# Nanobody substitutions at the interface with a RelE/ParE family toxin

The target is a type II toxin-antitoxin system RelE/ParE family toxin from Rhizobium rosettiformans: MTRPLIIHPDAAGELNDLYDYIAEHSGPDRAWGYVSAIKSFLVDLCAYPERGSLRSSAVDGLRIIGFRRRLSIAFVARDGDVLVLGFFYAGRSIDAALLAQRVNLTEGR

The starting binder is a nanobody (VHH): EVQLVESGGGLVQAGESLRLSCAASGSISGRDTVGWYRQPPGKQREGVAAIAIVDLLAYAESVKGRFAISKANAKNTVYLQMNSLRPEDTAVYYCKVQRRRTSYWGQGTQVTVSS

Folding the sequences together gives this model.
């Protein structure tokens, strides 16, 4: 059994924004293909979630993994799920403080 | 144009469950993002749960593990199962469907959780 995939609501908004961006610049068929490929990638990630670069940060267990060179995906593999915390497209910097606000770690003080 | 009608709200005691339904007047597709938002008394509307594009699930941390969003595309209906309700879950709950650049909102259904 793979862990279920969960996305933070703000990350869901970022994914919608990415779809809209690509649809405006390259058309809706390309945009759909790209976000569908992201989904397939995330589903595969849930089977083997110990991938990407583990980051030392305020977010325990934070991992960053690249998708097709232009997208960085921030996530945490937890006992019960894989939580996607953010999508950072086209060279936008990974914001660890933002990601810390999005994760609700037990006793996250 | 998509019309949305919420149902299932009401008054419950803390710890109880409610299931909200949102009936859409047209087909819901995989390109649509569907979700539930809430406006607590005196506060701004906030996101609760969503099924994002390509059917990816999203939840606010305050409801994760207690609430479950689902949809039945054959019935053009979106659901929110709300378990272990708390007084701070008191709000008007709104269904939203986003299609391309247009967002459609329901009229809202009141959920009140007494201690």
């Amino acid at each position: 059994m793979t862990r279920p995939l969960i996305i933070h609501p703000d990350a869901a908004g970022e994914l919608n924004d990415l779809y809209d961006y690509i649809a405006e610049h390259s058309g809706p068929d390309r945009a759909w293909g790209y976000v569908s490929a992201i989904k397939s990638f995330l589903v595969d990630l849930c089977a083997y979630p110990e991938r990407g670069s583990l980051r030392s940060s305020a977010v325990d267990g934070l991992r960053i993994i690249g998708f097709r060179r232009r997208l960085s995906i921030a996530f945490v593999a937890r006992d019960g799920d894989v939580l996607v915390l953010g999508f950072f497209y086209a060279g936008r910097s990974i914001d660890a403080a933002l990601l810390a606000q999005r994760v609700n770690l037990t006793e996250g003080r | 144009e998509v019309q949305l009608v919420e149902s299932g709200g009401g008054l419950v005691q803390a710890g109880e469950s409610l299931r909200l339904s949102c009936a859409a007047s047209g087909s819901i597709s995989g390109r649509d993002t569907v979700g539930w938002y809430r406006q607590p008394p005196g506060k701004q509307r906030e996101g609760v749960a969503a099924i994002a594009i390509v059917d990816l699930l999203a939840y606010a941390e305050s409801v994760k593990g207690r609430f479950a969003i689902s949809k039945a595309n054959a019935k053009n209906t979106v659901y929110l199962q709300m378990n272990s309700l708390r007084p701070e879950d008191t709000a008007v709950y709104y269904c939203k469907v986003q299609r391309r650049r247009t967002s459609y909102w329901g009229q809202g259904t009141q959920v009140t959780v007494s201690s």

The site spans a strand around target I7 and helical surfaces that include A12, L15, N16, Y19, E24, W32, V35 and K39. The binder's CDR2 pairs with the strand and rests against the helices, while CDR1 meets N16 and W32, and CDR3 reaches E24. Numbering is sequential along each chain and follows no antibody scheme.

All structures and binding outcomes here are predicted, not measured. Each mutant carries one substitution and is compared with the template, the best design up to that point.

## CDR3 and the acidic patch

R101D reverses the charge of a binder arginine that lies against target E24 and forms a salt bridge with it. The mutant's predicted affinity comes out behind that of the template, and the substitution is dropped. No reliable binding arrangement emerges. A likely cause is repulsion between the new carboxylate and a target surface that already carries E24 and D20.

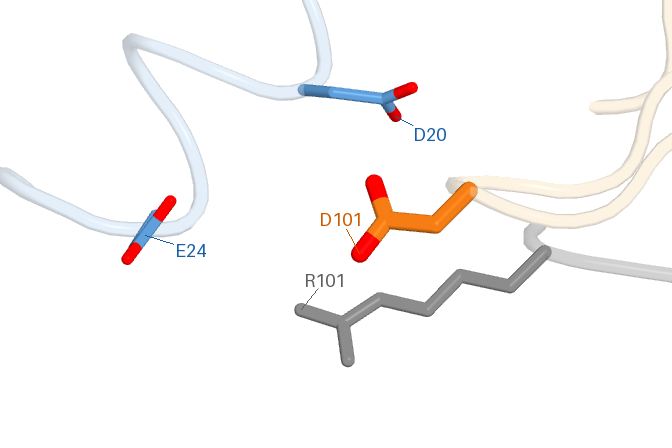
R101D is shown with target D20 and E24, with the old side chain in gray, the new one in orange and target residues in blue. Here and below, any dashes link polar atoms that lie close in one sampled model; some don't hold up in repeat predictions, and the text doesn't count them.

R101N replaces the same E24-pairing arginine with a neutral amide. Once it is introduced, the modelled interaction persists essentially unaltered, and the template stays as it is. N101 loses the salt bridge and only grazes target D20. The bridge therefore seems dispensable, which suggests that aspartate suffers mainly from its negative charge.

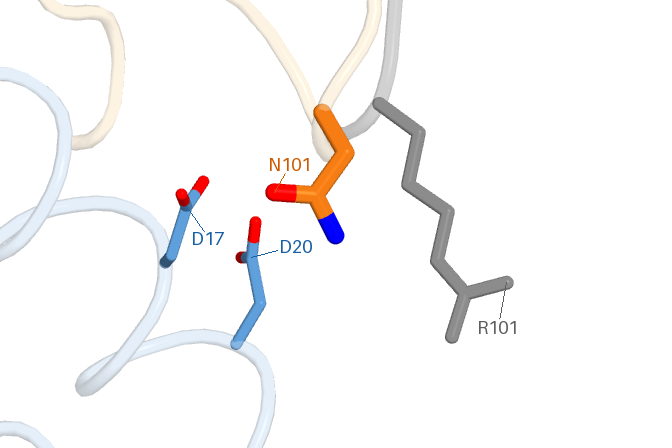
R101N is shown with target D17 and D20, with the template overlaid on the mutant's pose.

## CDR2 along the strand and helices

I53W puts the largest aromatic side chain in place of a binder isoleucine that rests on target L15, Y19 and W32. Predicted affinity is severely compromised, and the mutant is discarded. It has no dependable docked structure, probably because the rigid indole is too large for the space among these helical residues.

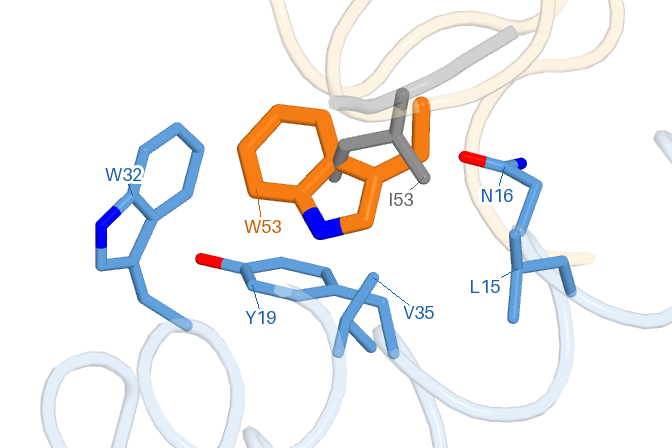
I53W is shown with target L15, N16, Y19, W32 and V35.

Y59F removes the hydroxyl from a binder tyrosine whose main chain hydrogen-bonds to that of target I7. Versus the template, the mutant is predicted to be the stronger binder, and it becomes the new template. F59 keeps the backbone bond, while binder R101 now lies against target D20 and gains a backbone hydrogen bond to it. The hydroxyl appears unnecessary, but the local contacts do not explain the gain.

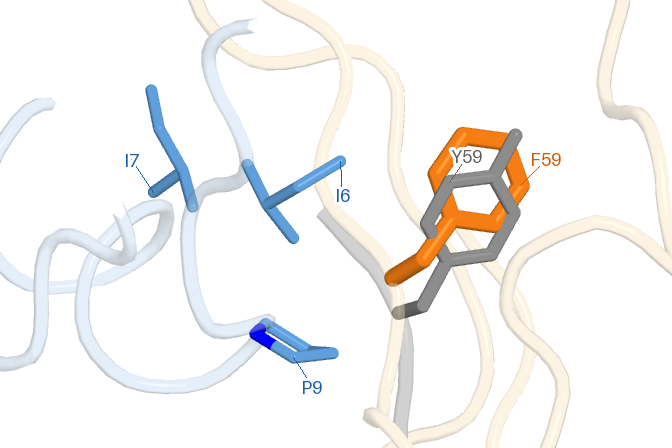
Y59F is shown with target I6, I7 and P9.

F59M exchanges that ring for a flexible thioether, at a position still bonded to target I7 through its backbone. The mutant performs like the template in the prediction, and F59 is retained. The backbone bond survives. Binder L57 gains contact with target I6 as binder K64 loses it, and binder I53 leaves target V35. Strand pairing here evidently does not require an aromatic side chain.

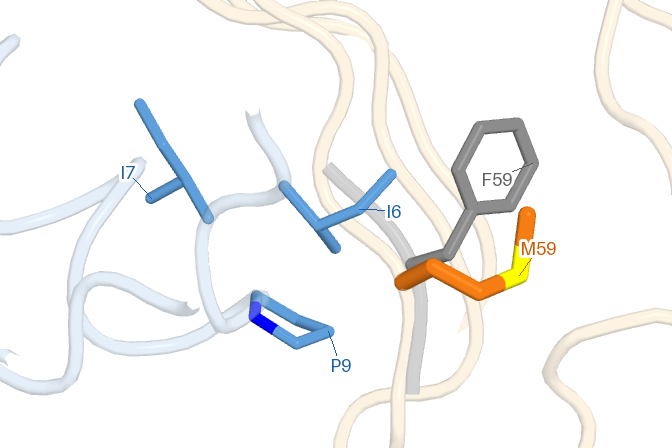
F59M is shown with target I6, I7 and P9.

A52T adds a methyl and a hydroxyl to a binder alanine that sits against target A12. Its computed affinity comes out ahead, and T52 joins F59 in the template. The A12 contact remains while the surroundings adjust. Binder I53 trades target L15 and W32 for N16, binder L56 reaches target L5, and binder Q98 gains a backbone hydrogen bond to N16. The slightly larger side chain may seat CDR2 more favorably.

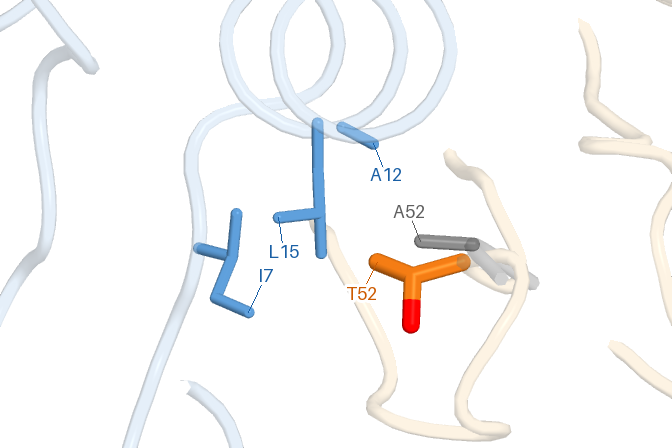
A52T is shown with target I7, A12 and L15.

V54L lengthens a binder valine that nestles among target W32, V35 and K39 and makes a backbone hydrogen bond to K39. Once leucine is introduced, the predicted interaction weakens sharply, so valine stays. L54 keeps all of these contacts, although the bond from binder Q98 to target N16 disappears. The contacts alone hardly account for so large a penalty, but the site may be closely fitted to a compact side chain.

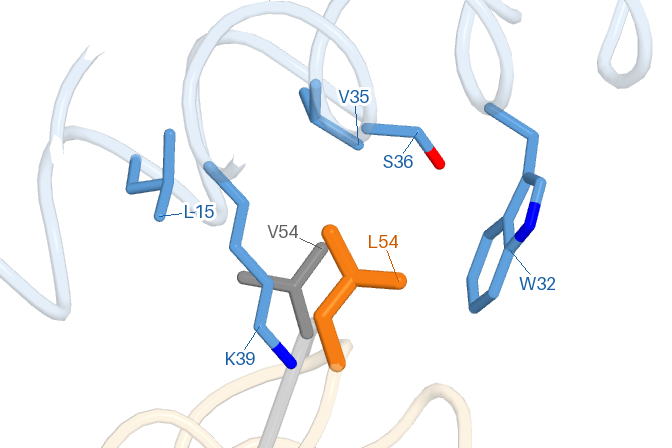
V54L is shown with target L15, W32, V35, S36 and K39.

A58D places a carboxylate where a binder alanine touches target I7 and P9. Predicted affinity is greatly compromised, and the template is unchanged. The mutant cannot be placed on the target with confidence. Position 58 lies between two binder residues that pair with the target strand, so added bulk and charge could both disturb that close approach.

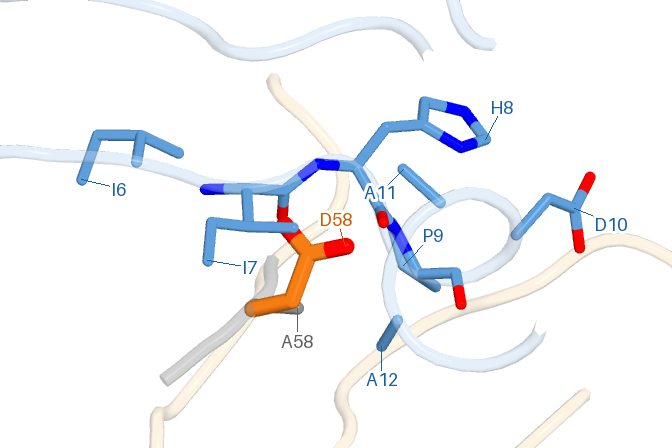
A58D is shown with the target segment from I6 to A12, with the mutant overlaid on the template's pose.

I53F introduces a phenyl ring at binder position 53, where isoleucine now contacts target N16, Y19 and V35. Versus the template, this is probably the weaker binder according to the modelling, and it is not kept. F53 holds those partners and adds L15 and W32, while binder F59 reaches target I6. However, binder T33 loses its packing on N16, binder V54 leaves V35, and binder Y37 loses its hydrogen bond to target D10. The ring seems to make room at its neighbors' expense, a milder form of the crowding inferred for tryptophan.

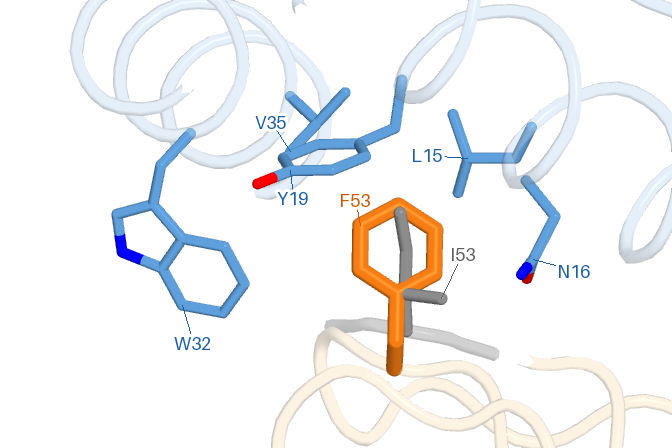
I53F is shown with target L15, N16, Y19, W32 and V35.

L56Q substitutes a polar amide for a binder leucine that lies on target L5, I7 and K39. The mutant underperforms the template by a wide predicted margin and is set aside. No credible complex is obtained. Leucine probably suits this greasy patch, which includes the hydrocarbon stem of K39, whereas glutamine would shed water there without finding good hydrogen-bond partners.

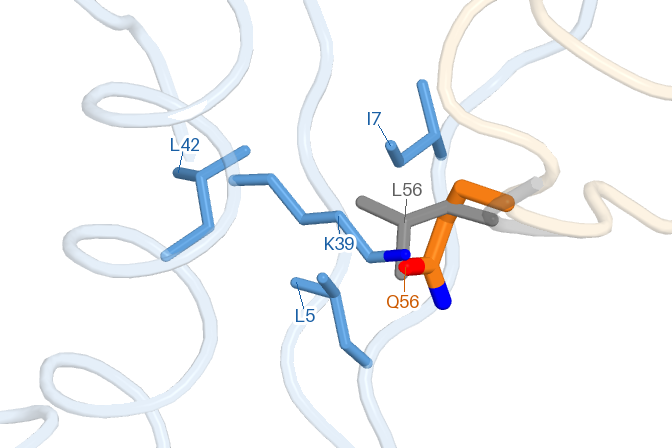
L56Q is shown with target L5, I7, K39 and L42.

A58I offers a larger, nonpolar side chain in place of the binder alanine beside target I7 and P9. Its predicted affinity comes out far behind, and A58 remains. The binding geometry is again uncertain. Since both a charged and a hydrophobic replacement fare badly, lack of room is the simplest shared explanation.

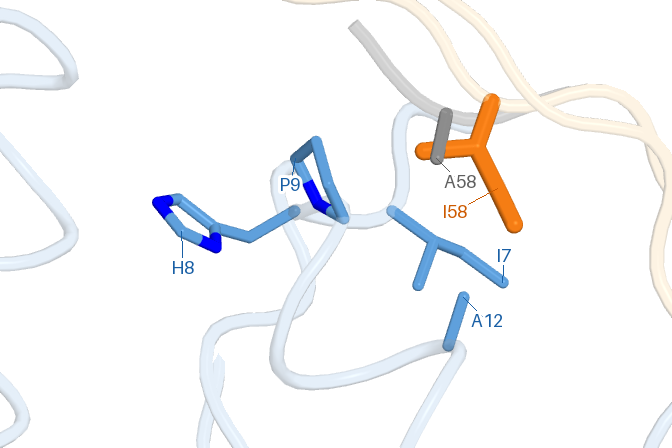
A58I is shown with target I7, H8, P9 and A12.

V54E brings a negative charge to the binder valine that contacts target W32, V35 and K39. Once it is introduced, the computed interaction weakens greatly, and the substitution is rejected. No well-defined pose results, despite the possibility of pairing with K39. Glutamate is longer than valine, as leucine is, and probably pays an extra cost for placing a charge against W32 and V35.

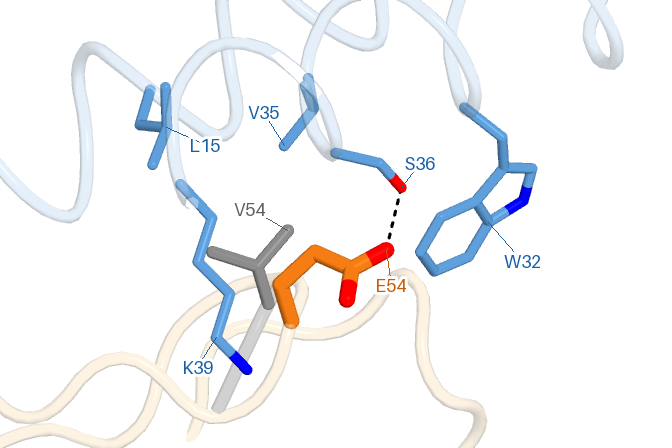
V54E is shown with target L15, W32, V35, S36 and K39.

V54F presents an aromatic ring to the same target residues, W32, V35 and K39, in place of valine. Predicted affinity is heavily compromised, so the template keeps V54. F54 preserves the packing but loses the backbone hydrogen bond to K39. Binder L56 also leaves target L5, Q98 loses its backbone bond to target N16, and R101 no longer lies on target D20. Every replacement tried here is larger than valine, consistent with a tight size limit.

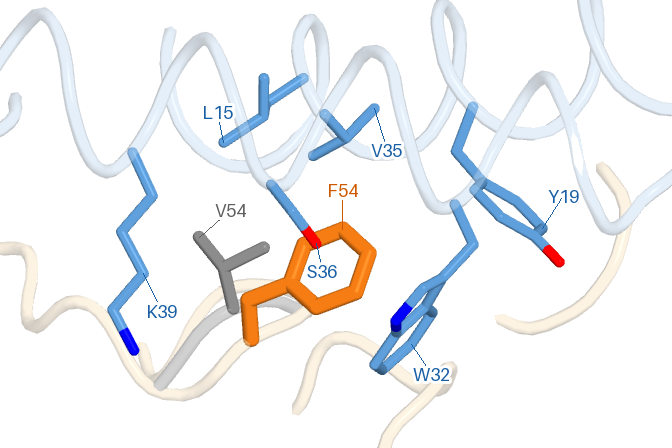
V54F is shown with target L15, Y19, W32, V35, S36 and K39.

## CDR1 and CDR3 around target N16

D32N neutralizes a binder aspartate in CDR1 that makes only glancing contact with target N16. Versus the template, the mutant is predicted to be a much stronger binder, and it takes over as the template. N32 itself still only brushes N16, but its neighbors engage: binder R31 hydrogen-bonds to the backbone of target P28, and binder T33 adds a backbone hydrogen bond to N16. Binder I53 regains target L15 and leaves V35, while Q98 gives up its backbone bond to N16. Removing a negative charge near the helix that bears target D17 and D20 may let CDR1 settle more closely.

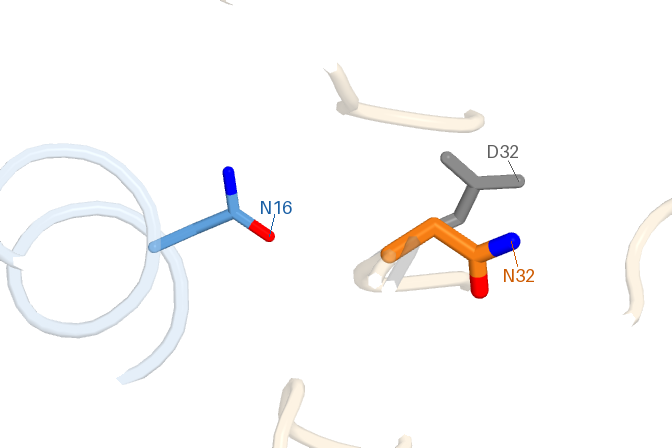
D32N is shown with target N16.

R99G removes the side chain of a binder arginine in CDR3 that lightly touches target N16 and D20. The mutant is computed to perform like the template and is not adopted. G99 forms a backbone hydrogen bond to N16, and binder A58 regains target P9. In exchange, the bond from binder R31 to P28, the backbone bond from T33 to N16 and the packing of I53 on N16 are lost. These changes may roughly cancel, with the arginine itself contributing little.

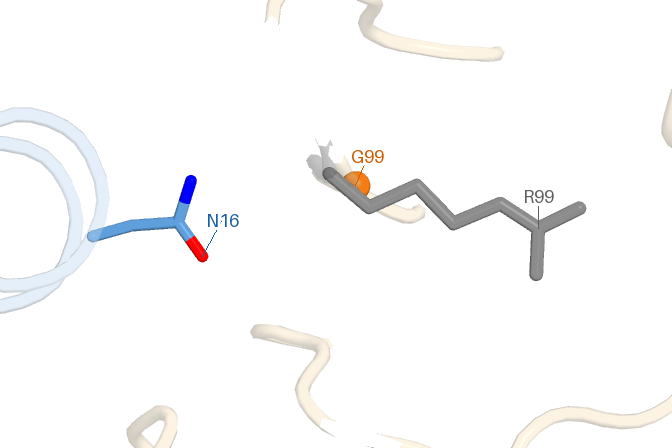
R99G is shown with target N16.

## CDR2 at target I7 and Y19

L57F enlarges a binder leucine that pairs with target I7 through a main-chain hydrogen bond. Its predicted affinity comes out even with the template, which retains L57. The bond persists, and binder A58 picks up contact with target P9. The side chain at 57 probably points away from the target, leaving room for a ring but little for it to touch.

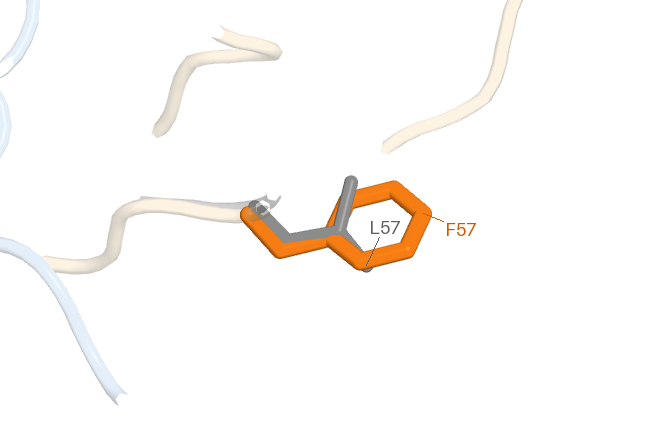
L57F is shown alone, as no target residue is close enough to be drawn.

I53R puts a long, positive side chain where the binder isoleucine rests on target L15, N16 and Y19. Once it is introduced, the modelled interaction weakens markedly, and the mutant is discarded. R53 hydrogen-bonds to N16, lies on Y19 and forms a salt bridge with target D20, but it abandons L15. Hydrogen bonds involving backbone atoms are also lost between binder T33 and N16, binder Q98 and target G13, and binder R101 and D20. The new polar contacts apparently cannot repay the lost hydrophobic fit and the disruption nearby.

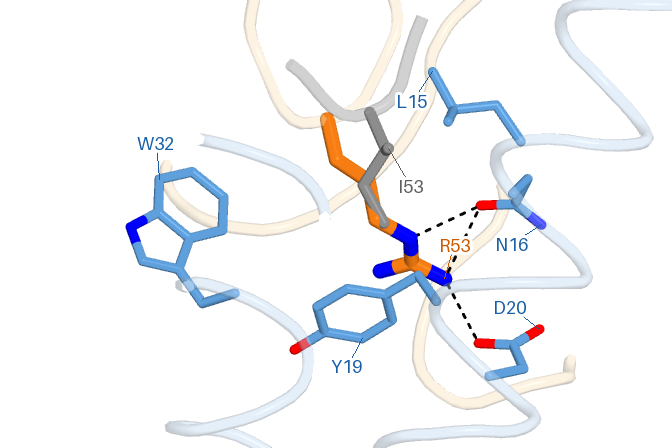
I53R is shown with target L15, N16, Y19, D20 and W32.

I53L moves the branch point of the binder side chain that contacts target L15, N16 and Y19, without changing its size. Predicted affinity is essentially unaltered, and I53 stays. L53 keeps those partners and adds target W32, while binder A58 touches target P9. Together with the aromatic and arginine mutants, this suggests that the site prefers a medium-sized aliphatic residue, with some freedom in its shape.

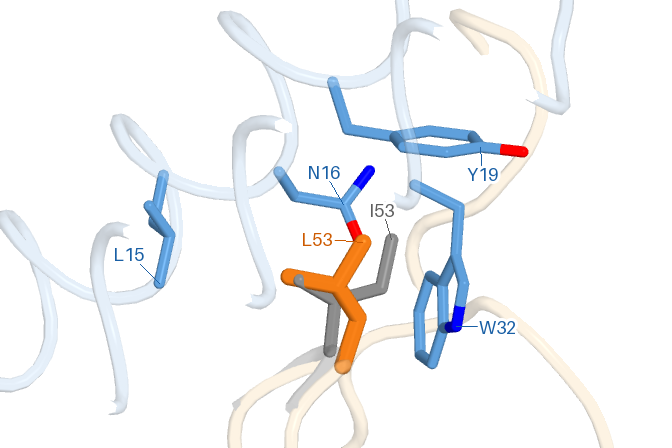
I53L is shown with target L15, N16, Y19 and W32.

## The resulting complex

The best design overall carries Y59F, A52T and D32N. It is predicted to bind far better than the starting nanobody, and its interface is modelled with confidence.

Its sequence is: EVQLVESGGGLVQAGESLRLSCAASGSISGRNTVGWYRQPPGKQREGVAAITIVDLLAFAESVKGRFAISKANAKNTVYLQMNSLRPEDTAVYYCKVQRRRTSYWGQGTQVTVSS

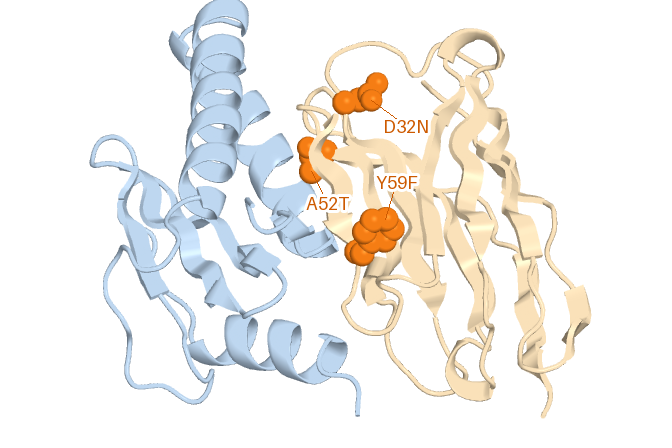
The whole final complex is shown with the target in pale blue, the binder in pale orange and the side chains that differ from the start as orange spheres.

## What the target asks of a binder

The predictions favor a closely fitted CDR2 as the core of the interface. Binder positions 57 and 59 pair with target I7 through their backbones and allow some variety: leucine or phenylalanine at 57, and phenylalanine or methionine in preference to tyrosine at 59. Between them, position 58 is best left as alanine. The hydrophobic surface favors isoleucine or leucine at 53 against target L15 and Y19, valine at 54 against W32, V35 and K39, and leucine at 56 against L5 and I7. Threonine is preferred to alanine at 52, beside target A12.

Around this core, the models favor neutral asparagine at binder position 32, with R31 and T33 hydrogen-bonding to target Y19, P28 and N16. Binder Y37 and Q98 add hydrogen bonds, and E61 and K64 form salt bridges with target R78 and D81, respectively, although these supporting residues are not tested by substitution. The arginines at 99 and 101 each appear replaceable.

The predictions argue against acidic side chains at binder positions 32 and 101, aromatic or positively charged ones at 53, a polar one at 56, and added bulk at 54 or 58. Extra contacts at the substituted position do not ensure better predicted binding, particularly when they displace the hydrogen bonds around it.